User: The target is a resolvase/invertase-type recombinase catalytic domain-containing protein from the TACK group of archaea, and the binder is a 63-residue minibinder. These are the starting sequences.
Target: MDKFMDTKVPLCFKRHKGENPYICPSFMESKGFEILSMKLKPAVAYLRVSTGEQTVENQRIAIEEWAHRNGYLVLRYYEDEAISGRVPALKRPGFRKLIEDAASLKPKPVATIVYELSRLGRNFYETLEAVRVLETLETPVISISPKESFLQSLDPSIRKLILAIFSWAAERERELLSQRTKEGMRRVKLEGRRVGRPRKPVDKKTVLRYLKKGLTMSAIAKIMGVSPKTIKRRLKEWDINPWEYRWKLSKT
Starting binder: MKKVYRIDLRINGIDITLYAEILATTDDFLFVKVVLKSPRGNFFPINSKYAVLKEDIVSIEEQ

Predicted starting complex, target first:
Amino acid sequence: MDKFMDTKVPLCFKRHKGENPYICPSFMESKGFEILSMKLKPAVAYLRVSTGEQTVENQRIAIEEWAHRNGYLVLRYYEDEAISGRVPALKRPGFRKLIEDAASLKPKPVATIVYELSRLGRNFYETLEAVRVLETLETPVISISPKESFLQSLDPSIRKLILAIFSWAAERERELLSQRTKEGMRRVKLEGRRVGRPRKPVDKKTVLRYLKKGLTMSAIAKIMGVSPKTIKRRLKEWDINPWEYRWKLSKT
Amino acid sequence: MKKVYRIDLRINGIDITLYAEILATTDDFLFVKVVLKSPRGNFFPINSKYAVLKEDIVSIEEQ
């Protein structure tokens, strides 16, 4: 704790009038320190936990440590839970907030850091859509996954060209899939749909017999293997009030 | 676990909030180790270390 207080920290000479004093870079590197300043590259981070994976905290730890080593300052972390995987990326609350903030944060972030590209989308097209949006916001995605690290070394112009080509191809493929779905739905509509979901059979005489015996609708439902709502629905369809039915029997 | 501080900074007119353990001080610098705050409020120290200029510090609050 007090080791730094007992050891003189070497200071470098000021380079220009008005600059803050510096600690010597070799000392900082040997102890693993970075100076917290606006010379760090500002970024945002996006986190999504898929079902059965580690907590979002593990992704935050990995991203923060990567950012520290690579000279980035993460201004904010945006999180979505695993069940949001059914929701398109652009409609997820955490990702939506990231997009809104990327336009207004100061300093303006220069990157969006993710644990891996699959956190952005459920499939290839959703991932490309998210990457394209982030590129348009001038916060291109950085993946900290070792298998995806080559993306950071691409020439920015080449990366933009590659993303533009993939975005066009993905949009074209989406249009073709949409056309096939509409044609398939049109055939289904023309052929008609005659089969509704069968209702569970509930014998009227049996239900009425149990009502005569004083059983509750919950008990009748349990005996007959249906939900209490099913019993209530059937009684309404038969125009039978279970209270009146019991009342009439008790008078007779 | 060491005490966790919320450190509010203003650098070039920009406000930054940092959670950290304080490791040491000098005349001009506060040496800190970053702590991440989970959405549930739990604190997780990590191996990211910063030297923070004391003149940039607006406030420090123990958590």
What kind of protein is this, and where on it does the binder sit?

Advisor: Recombinases of this family cut and rejoin DNA. The binder's site combines three surfaces. One is a greasy loop running through target F33, L36 and M38. Beside it lies a helix face rich in charge, with E53, E57, R60, E64, E65 and H68. The third is a set of strands that includes Y72, V74, Y77 and E79. In the starting model, binder strand 5 pairs backbone to backbone with target E34 and L36, while other binder strands cover the loop and helix. All of this is computed, not measured: the structures are models, and each change in binding reflects how a structure prediction model rates that variant's interface.

User: Trial 1 makes two swaps in the starting design, T25S/V34R. T25, on binder strand 2, has no lasting contact with the target, and V34, on strand 3, only grazes target E64. Please excuse the basic question, but what does the pair do to affinity for the target?

Advisor: It is predicted to raise it, so both swaps join the incumbent. R34 now forms a salt bridge with target E64, and its side chain hydrogen-bonds to the backbone of target V74. S25 still touches nothing steadily. A positive charge facing an acidic residue is a plausible reason, but the two swaps came together, so neither can claim the gain.

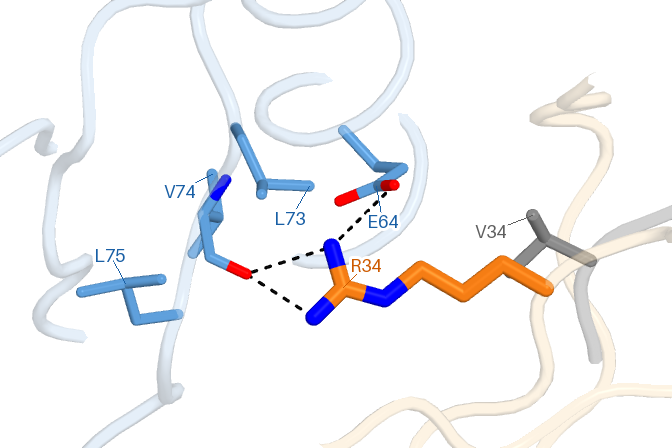
Close-up of V34R, with the old side chain in gray, the new one in orange and target residues E64, L73, V74 and L75 in blue. Only one of the repeated predictions is pictured each time, with dashes for its possible hydrogen bonds; the text counts only contacts that most of the models share.

User: Trial 2 is F44L, on binder strand 4. F44 makes only light contact with target E57 and R60. Predict the consequence of F44L for target engagement.

Advisor: Probably stronger engagement, and L44 joins the incumbent. L44 itself touches less than F44 did, just grazing target R60. Elsewhere, binder S25 now meets target F4, and binder Y50 reaches target L40. Perhaps the smaller side chain lets the surroundings settle better, though the contacts at position 44 don't show why it helps.

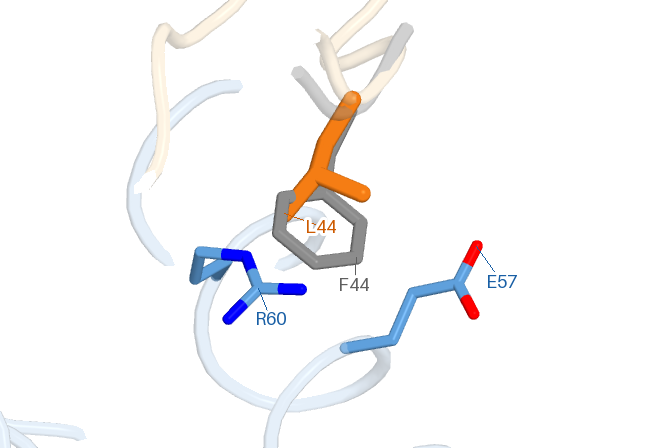
Close-up of F44L beside target residues E57 and R60.

User: Trial 3 pairs I22E with K54R. I22, on binder strand 2, rests against target F4; K54, in a loop, has no steady target contact. Does I22E/K54R confer improved recognition of the target?

Advisor: No, recognition is predicted to worsen, and by a large margin, so the incumbent stays. The whole binder shifts in the model. E22 ends up against target F27, R54 still touches nothing steadily, and binder A51 loses target M28. A charged side chain is a poor match for an aromatic ring, which may be part of the trouble, but the swaps were not tested apart.

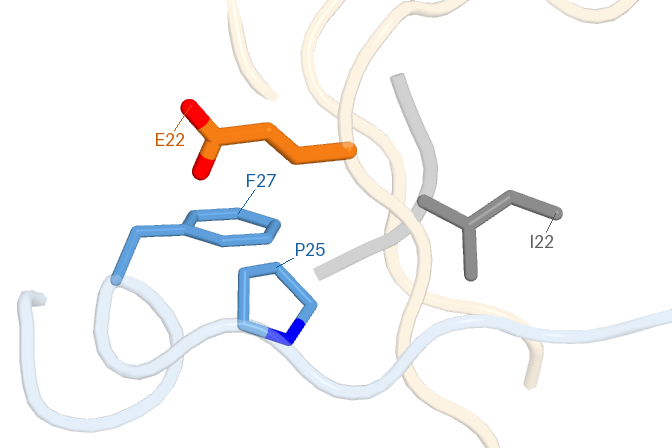
Close-up of I22E, with the old binder laid onto the new pose, near target residues P25 and F27.

User: Trial 4 is I11T/V52R. I11, on binder strand 1, sits against target M38, and V52, on strand 5, against target L36. May I ask you to tell me whether this variant binds the target less or more avidly than the incumbent?

Advisor: Far less avidly, by prediction, and neither swap is kept. The model no longer places the binder with any confidence, so there are no new contacts worth reading. Both swaps put a more polar side chain against a greasy part of the target, which may explain the loss, but the trial can't say which one matters more.

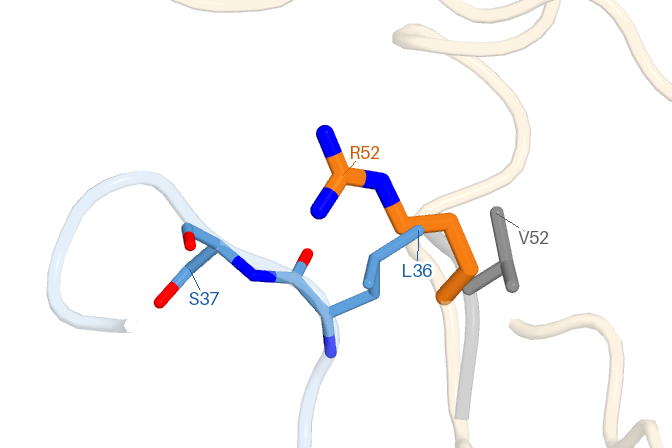
Close-up of V52R, with the variant laid onto the earlier design's pose, near target residues L36 and S37.

User: Trial 5 returns to position 11 with a milder swap, I11V, on its own. I11 still lies against target M38. Please excuse another basic question, but what does I11V do to affinity for the target?

Advisor: It is predicted to reduce it, though not drastically, and I11 stays. V11 keeps M38 and also meets target S37, while binder I16 loses target L73. Valine is greasy but smaller than isoleucine, so it may simply fill the space less well.

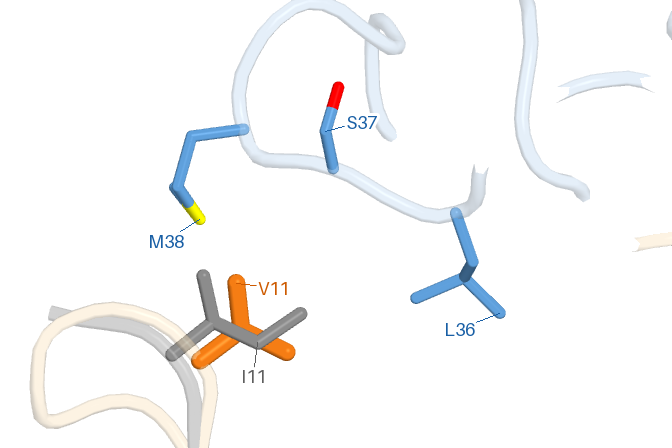
Close-up of I11V beside target residues L36, S37 and M38.

User: Trial 6 is I46T, in the loop after binder strand 4. I46 lies against target E64. Predict the consequence of I46T for target engagement.

Advisor: Probably stronger engagement, and T46 joins the incumbent. T46 still touches E64. Binder R34 and L36 now press against E64 as well, and binder R40 against target E53, while I16 loses target L73 and S25 loses target F4. This swap was made alone, so the predicted gain belongs to it. A likely reason is that a polar side chain suits an acidic neighbor better than a greasy one does.

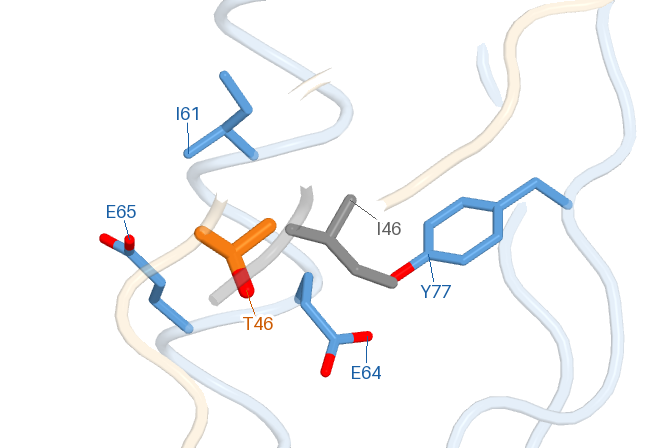
Close-up of I46T beside target residues I61, E64, E65 and Y77.

User: Trial 7 combines L36K and R40F. Binder L36, on strand 3, touches target R60, E64 and Y77. Binder R40, in the next loop, forms salt bridges with target E53, E79 and E81, though it also sits near the like charge of R60. Does L36K/R40F confer improved recognition of the target?

Advisor: No, recognition is predicted to be far worse, and the incumbent is unchanged. The model finds no pose it trusts, so the new side chains can't be assigned contacts. The pair places a positive charge near target R60 and removes one that faces three acids. Either could hurt, and this trial doesn't separate them.

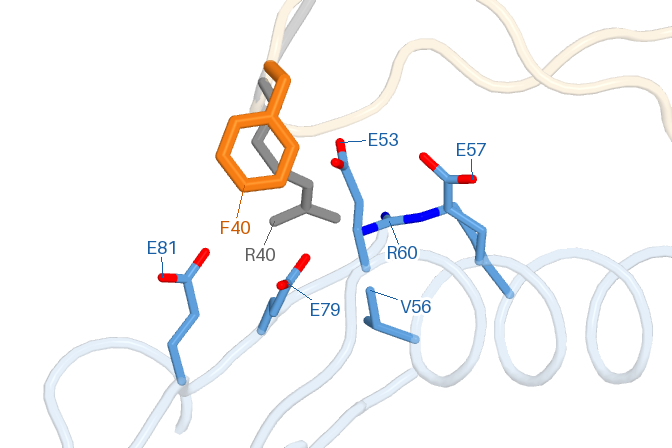
Close-up of R40F, with the variant laid onto the earlier design's pose, near target residues E53, V56, E57, R60, E79 and E81.

User: Trial 8 is S25T, which restores the starting residue on binder strand 2. S25 currently just grazes target M5. May I ask whether the S25T variant binds the target less or more avidly than the incumbent?

Advisor: About equally avidly, according to the model, so S25 stays. T25 now rests against target K3, and binder T46 picks up target E65. Serine and threonine are both small and polar, and this position sits at the margin of the interface, so a near tie is unsurprising.

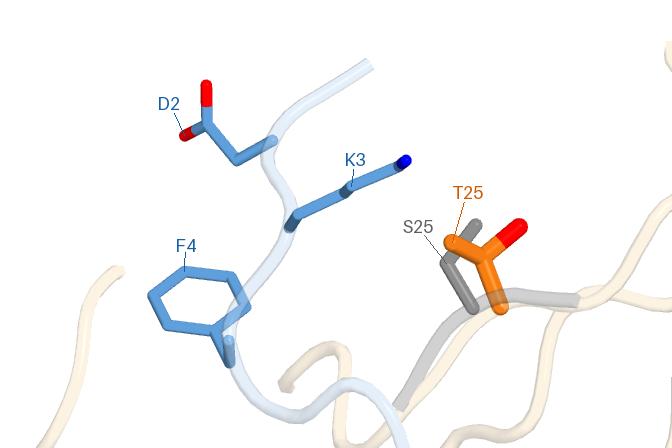
Close-up of S25T near target residues D2, K3 and F4.

User: Trial 9 is D28N, in the loop between binder strands 2 and 3. D28 has no steady contact with the target. What does D28N do to affinity, if that isn't too basic a question?

Advisor: It is predicted to leave it about where it was, and D28 is retained. N28 makes no steady contact either. The swap removes a negative charge, but with no target residue close by, that charge probably had little to act on.

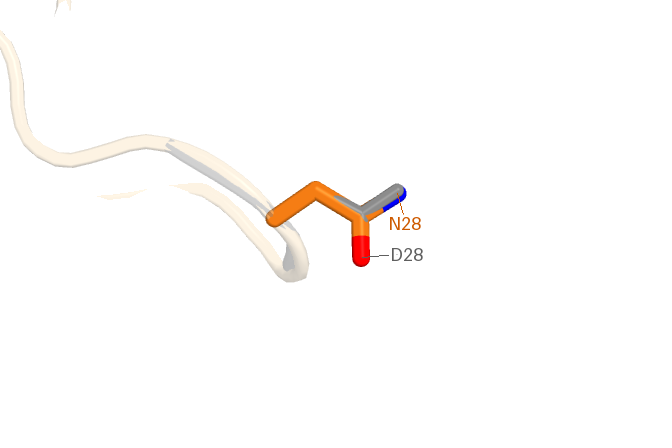
Close-up of D28N, with the old binder laid onto the new pose and no target residue near enough to be drawn.

User: Trial 10 is L18V/Y50R. L18, on binder strand 2, lightly touches target L36. Y50, on strand 5, lies against target E34, L36, L40 and H68. Predict the consequence of this pair for target engagement.

Advisor: Probably much weaker engagement, so neither swap is carried forward. On paper R50 looks well connected: it forms salt bridges with target E34 and E64, touches H68, and its side chain hydrogen-bonds to the backbone of target Y72. V18 still only brushes L36. What disappears is the tyrosine's contact with target L36 and L40, and the new charge pairs may not make up for that lost greasy, aromatic surface. The two swaps remain untested apart here.

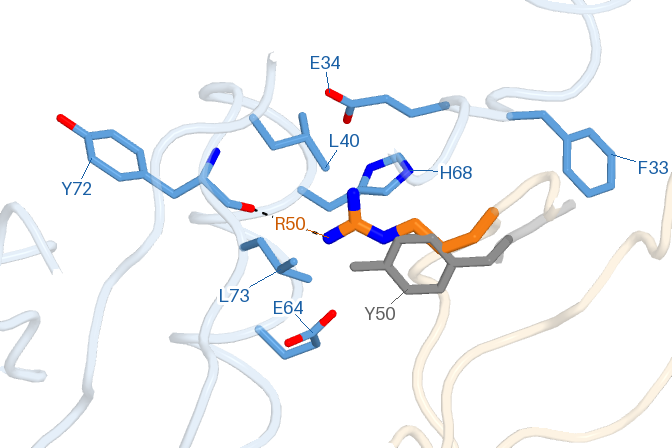
Close-up of Y50R beside target residues F33, E34, L40, E64, H68, Y72 and L73.

User: Trial 11 is I14G, at the start of binder strand 2. I14 sits against target P107. Does I14G confer improved recognition of the target?

Advisor: No; recognition is predicted to be essentially unaffected, and I14 stays. G14 only brushes target K106 and P107. Nearby, D15 gains a backbone-to-backbone hydrogen bond with K106, I16 meets P107, and Y50 hydrogen-bonds to target E64. Those new contacts may offset the lost side chain.

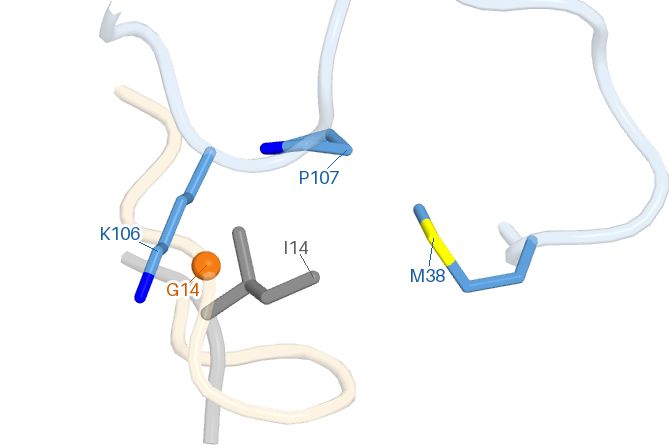
Close-up of I14G beside target residues M38, K106 and P107.

User: Trial 12 is Y50A, a lone swap at the tyrosine that touches target E34, L36, L40 and H68. May I ask whether it binds the target less or more avidly than the incumbent?

Advisor: Far less avidly, by prediction, and Y50 remains. A50 only grazes target F33, E34 and H68. Binder I11 also loses target L36, and R34 loses both its contact with the side chain of E64 and its hydrogen bond to the backbone of V74. With no other swap involved, the loss traces to position 50, probably because alanine is far too small to replace the aromatic ring.

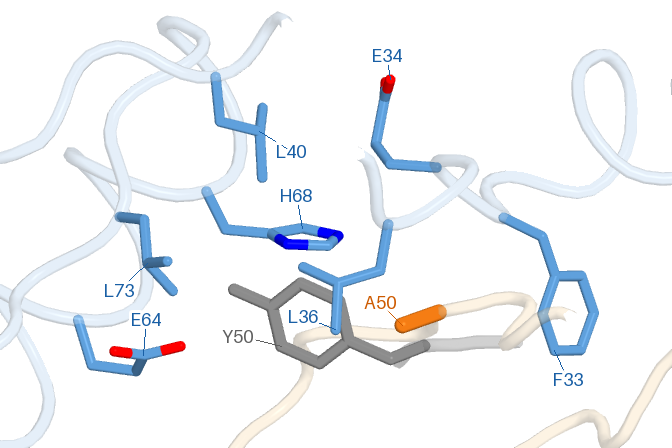
Close-up of Y50A beside target residues F33, E34, L36, L40, E64, H68 and L73.

User: Trial 13 is S48T, in the loop before binder strand 5. The S48 side chain hydrogen-bonds to both the backbone and the side chain of target E64, and it also touches H68. At the risk of another basic question, what does S48T do to affinity for the target?

Advisor: It is predicted to reduce it, and S48 is kept. T48 still hydrogen-bonds to the side chain of E64 and touches H68, but it loses the bond to the E64 backbone. Next door, binder N47 loses its hydrogen bonds to target E65, and Y50 loses L40. Threonine's extra bulk may crowd this tight spot.

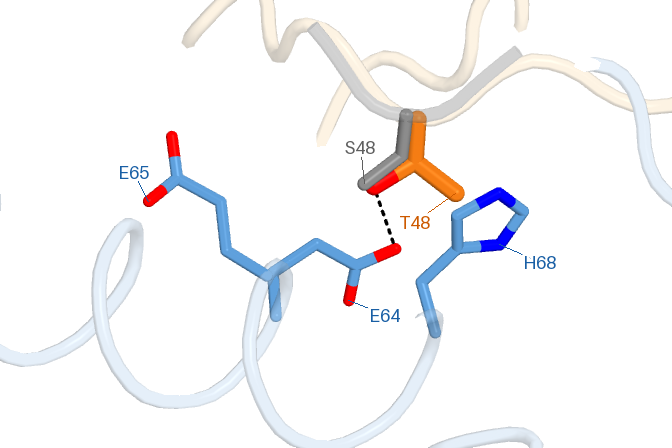
Close-up of S48T beside target residues E64, E65 and H68.

User: Trial 14 tries S48A at the same position, where S48 makes those two hydrogen bonds to target E64. Predict its consequence for target engagement.

Advisor: Probably little or no change in engagement, so the incumbent keeps S48. A48 still touches E64 and H68 but makes neither hydrogen bond. Those bonds therefore seem to count for little in the prediction, perhaps because a small side chain is what mainly matters here.

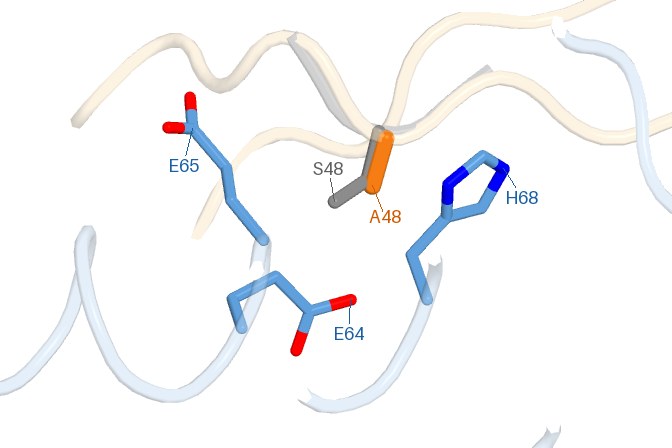
Close-up of S48A beside target residues E64, E65 and H68.

User: Trial 15 is L36R, this time with R40 left alone. Binder L36 touches target R60, E64 and Y77. Does L36R confer improved recognition of the target?

Advisor: No, recognition is predicted to be far worse, and L36 stays. Once again the model can't settle on a trustworthy pose, so there are no new contacts to interpret. This swap stands alone, so position 36 is enough to cause the loss. A positive charge close to target R60 is a likely reason, even with E64 nearby.

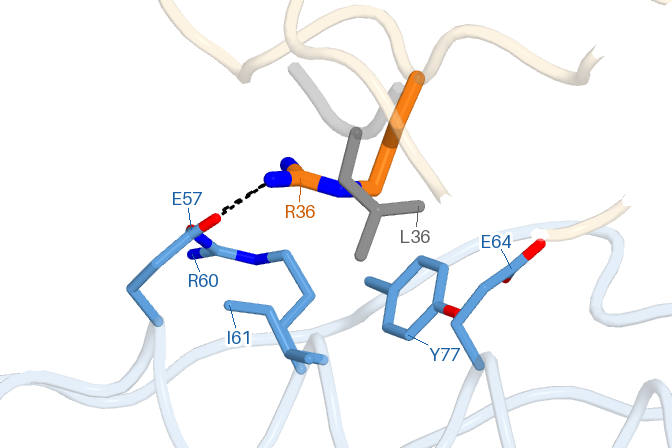
Close-up of L36R beside target residues E57, R60, I61, E64 and Y77.

User: Trial 16 is R34V, which puts back the starting residue on binder strand 3. R34 has its salt bridge with target E64 and its side-chain hydrogen bond to the backbone of V74. May I ask whether the variant binds the target less or more avidly than the incumbent?

Advisor: About equally avidly, the model suggests, and R34 is retained. V34 still touches E64 but loses the salt bridge and the hydrogen bond. Binder L36 gains target I61, while T46 and N47 both gain E65. Those contacts may compensate, so R34 looks compatible with the site but not essential in this background.

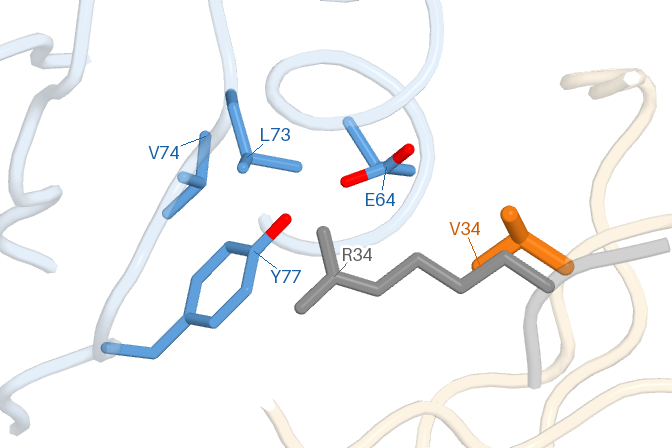
Close-up of R34V beside target residues E64, L73, V74 and Y77.

User: Trial 17 is R40K. R40 forms salt bridges with target E53, E79 and E81, near R60. What does R40K do to affinity, to put it as simply as possible?

Advisor: It is predicted to leave it roughly alone, and R40 stays. K40 only grazes E53 in the model, with none of the three salt bridges. Lysine does keep the positive charge near those acids, which may be why so little changes.

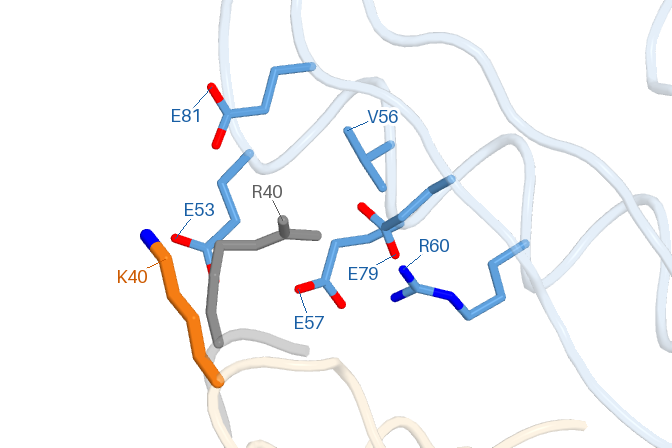
Close-up of R40K beside target residues E53, V56, E57, R60, E79 and E81.

User: Which design stands as the overall best?

Advisor: The incumbent after trial 6, which carries T25S, V34R, F44L and I46T. It is predicted to be far better than the starting design, with a confidently modelled interface.
Best design: MKKVYRIDLRINGIDITLYAEILASTDDFLFVKRVLKSPRGNFLPTNSKYAVLKEDIVSIEEQ

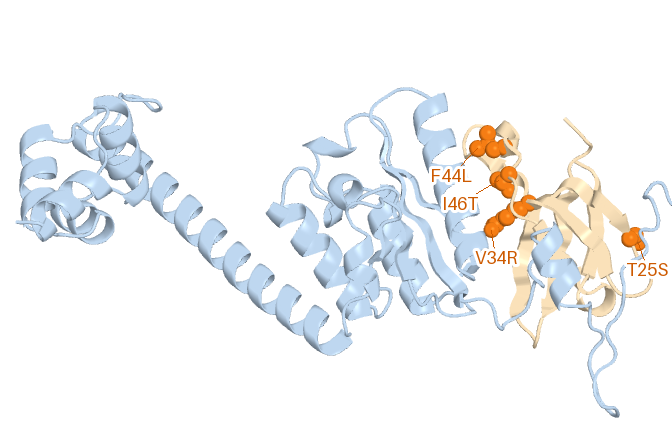
The whole final complex, with the target in pale blue, the binder in pale orange and the side chains that differ from the start shown as orange spheres.

User: What does this target want from a binder, then?

Advisor: The predictions favor greasy side chains over the target's loop. Binder I11 belongs against target L36 and M38, where even valine costs something. Y50 is the clearest anchor: it needs its broad aromatic surface across target L36, L40 and H68, and neither alanine nor arginine serves, although arginine was tried only alongside L18V. Binder L36 should stay greasy beside target R60 and Y77, since arginine alone is enough to spoil the model.

Near the acidic helix, the needs change. Threonine suits position 46, against target E64, better than isoleucine does. Position 48 wants something small, either serine or alanine. Leucine is favored over phenylalanine at 44, for reasons the contacts leave unclear. At 40, arginine and lysine do equally well near target E53, E79 and E81; phenylalanine failed only in company with L36K, so the need for a positive charge there is likely but unproven.

Positions 14, 25, 28 and 34 tolerate the single swaps tried, which makes them reasonable places to adjust other properties. What to avoid is charge at binder position 36, shrinking Y50, and extra bulk at 48. Charge at 22 or 52 also looks risky, though each was tested only with a partner. A new salt bridge is no guarantee either: Y50R gained two and still fared far worse. Whether any of these designs truly binds remains unknown until someone measures it.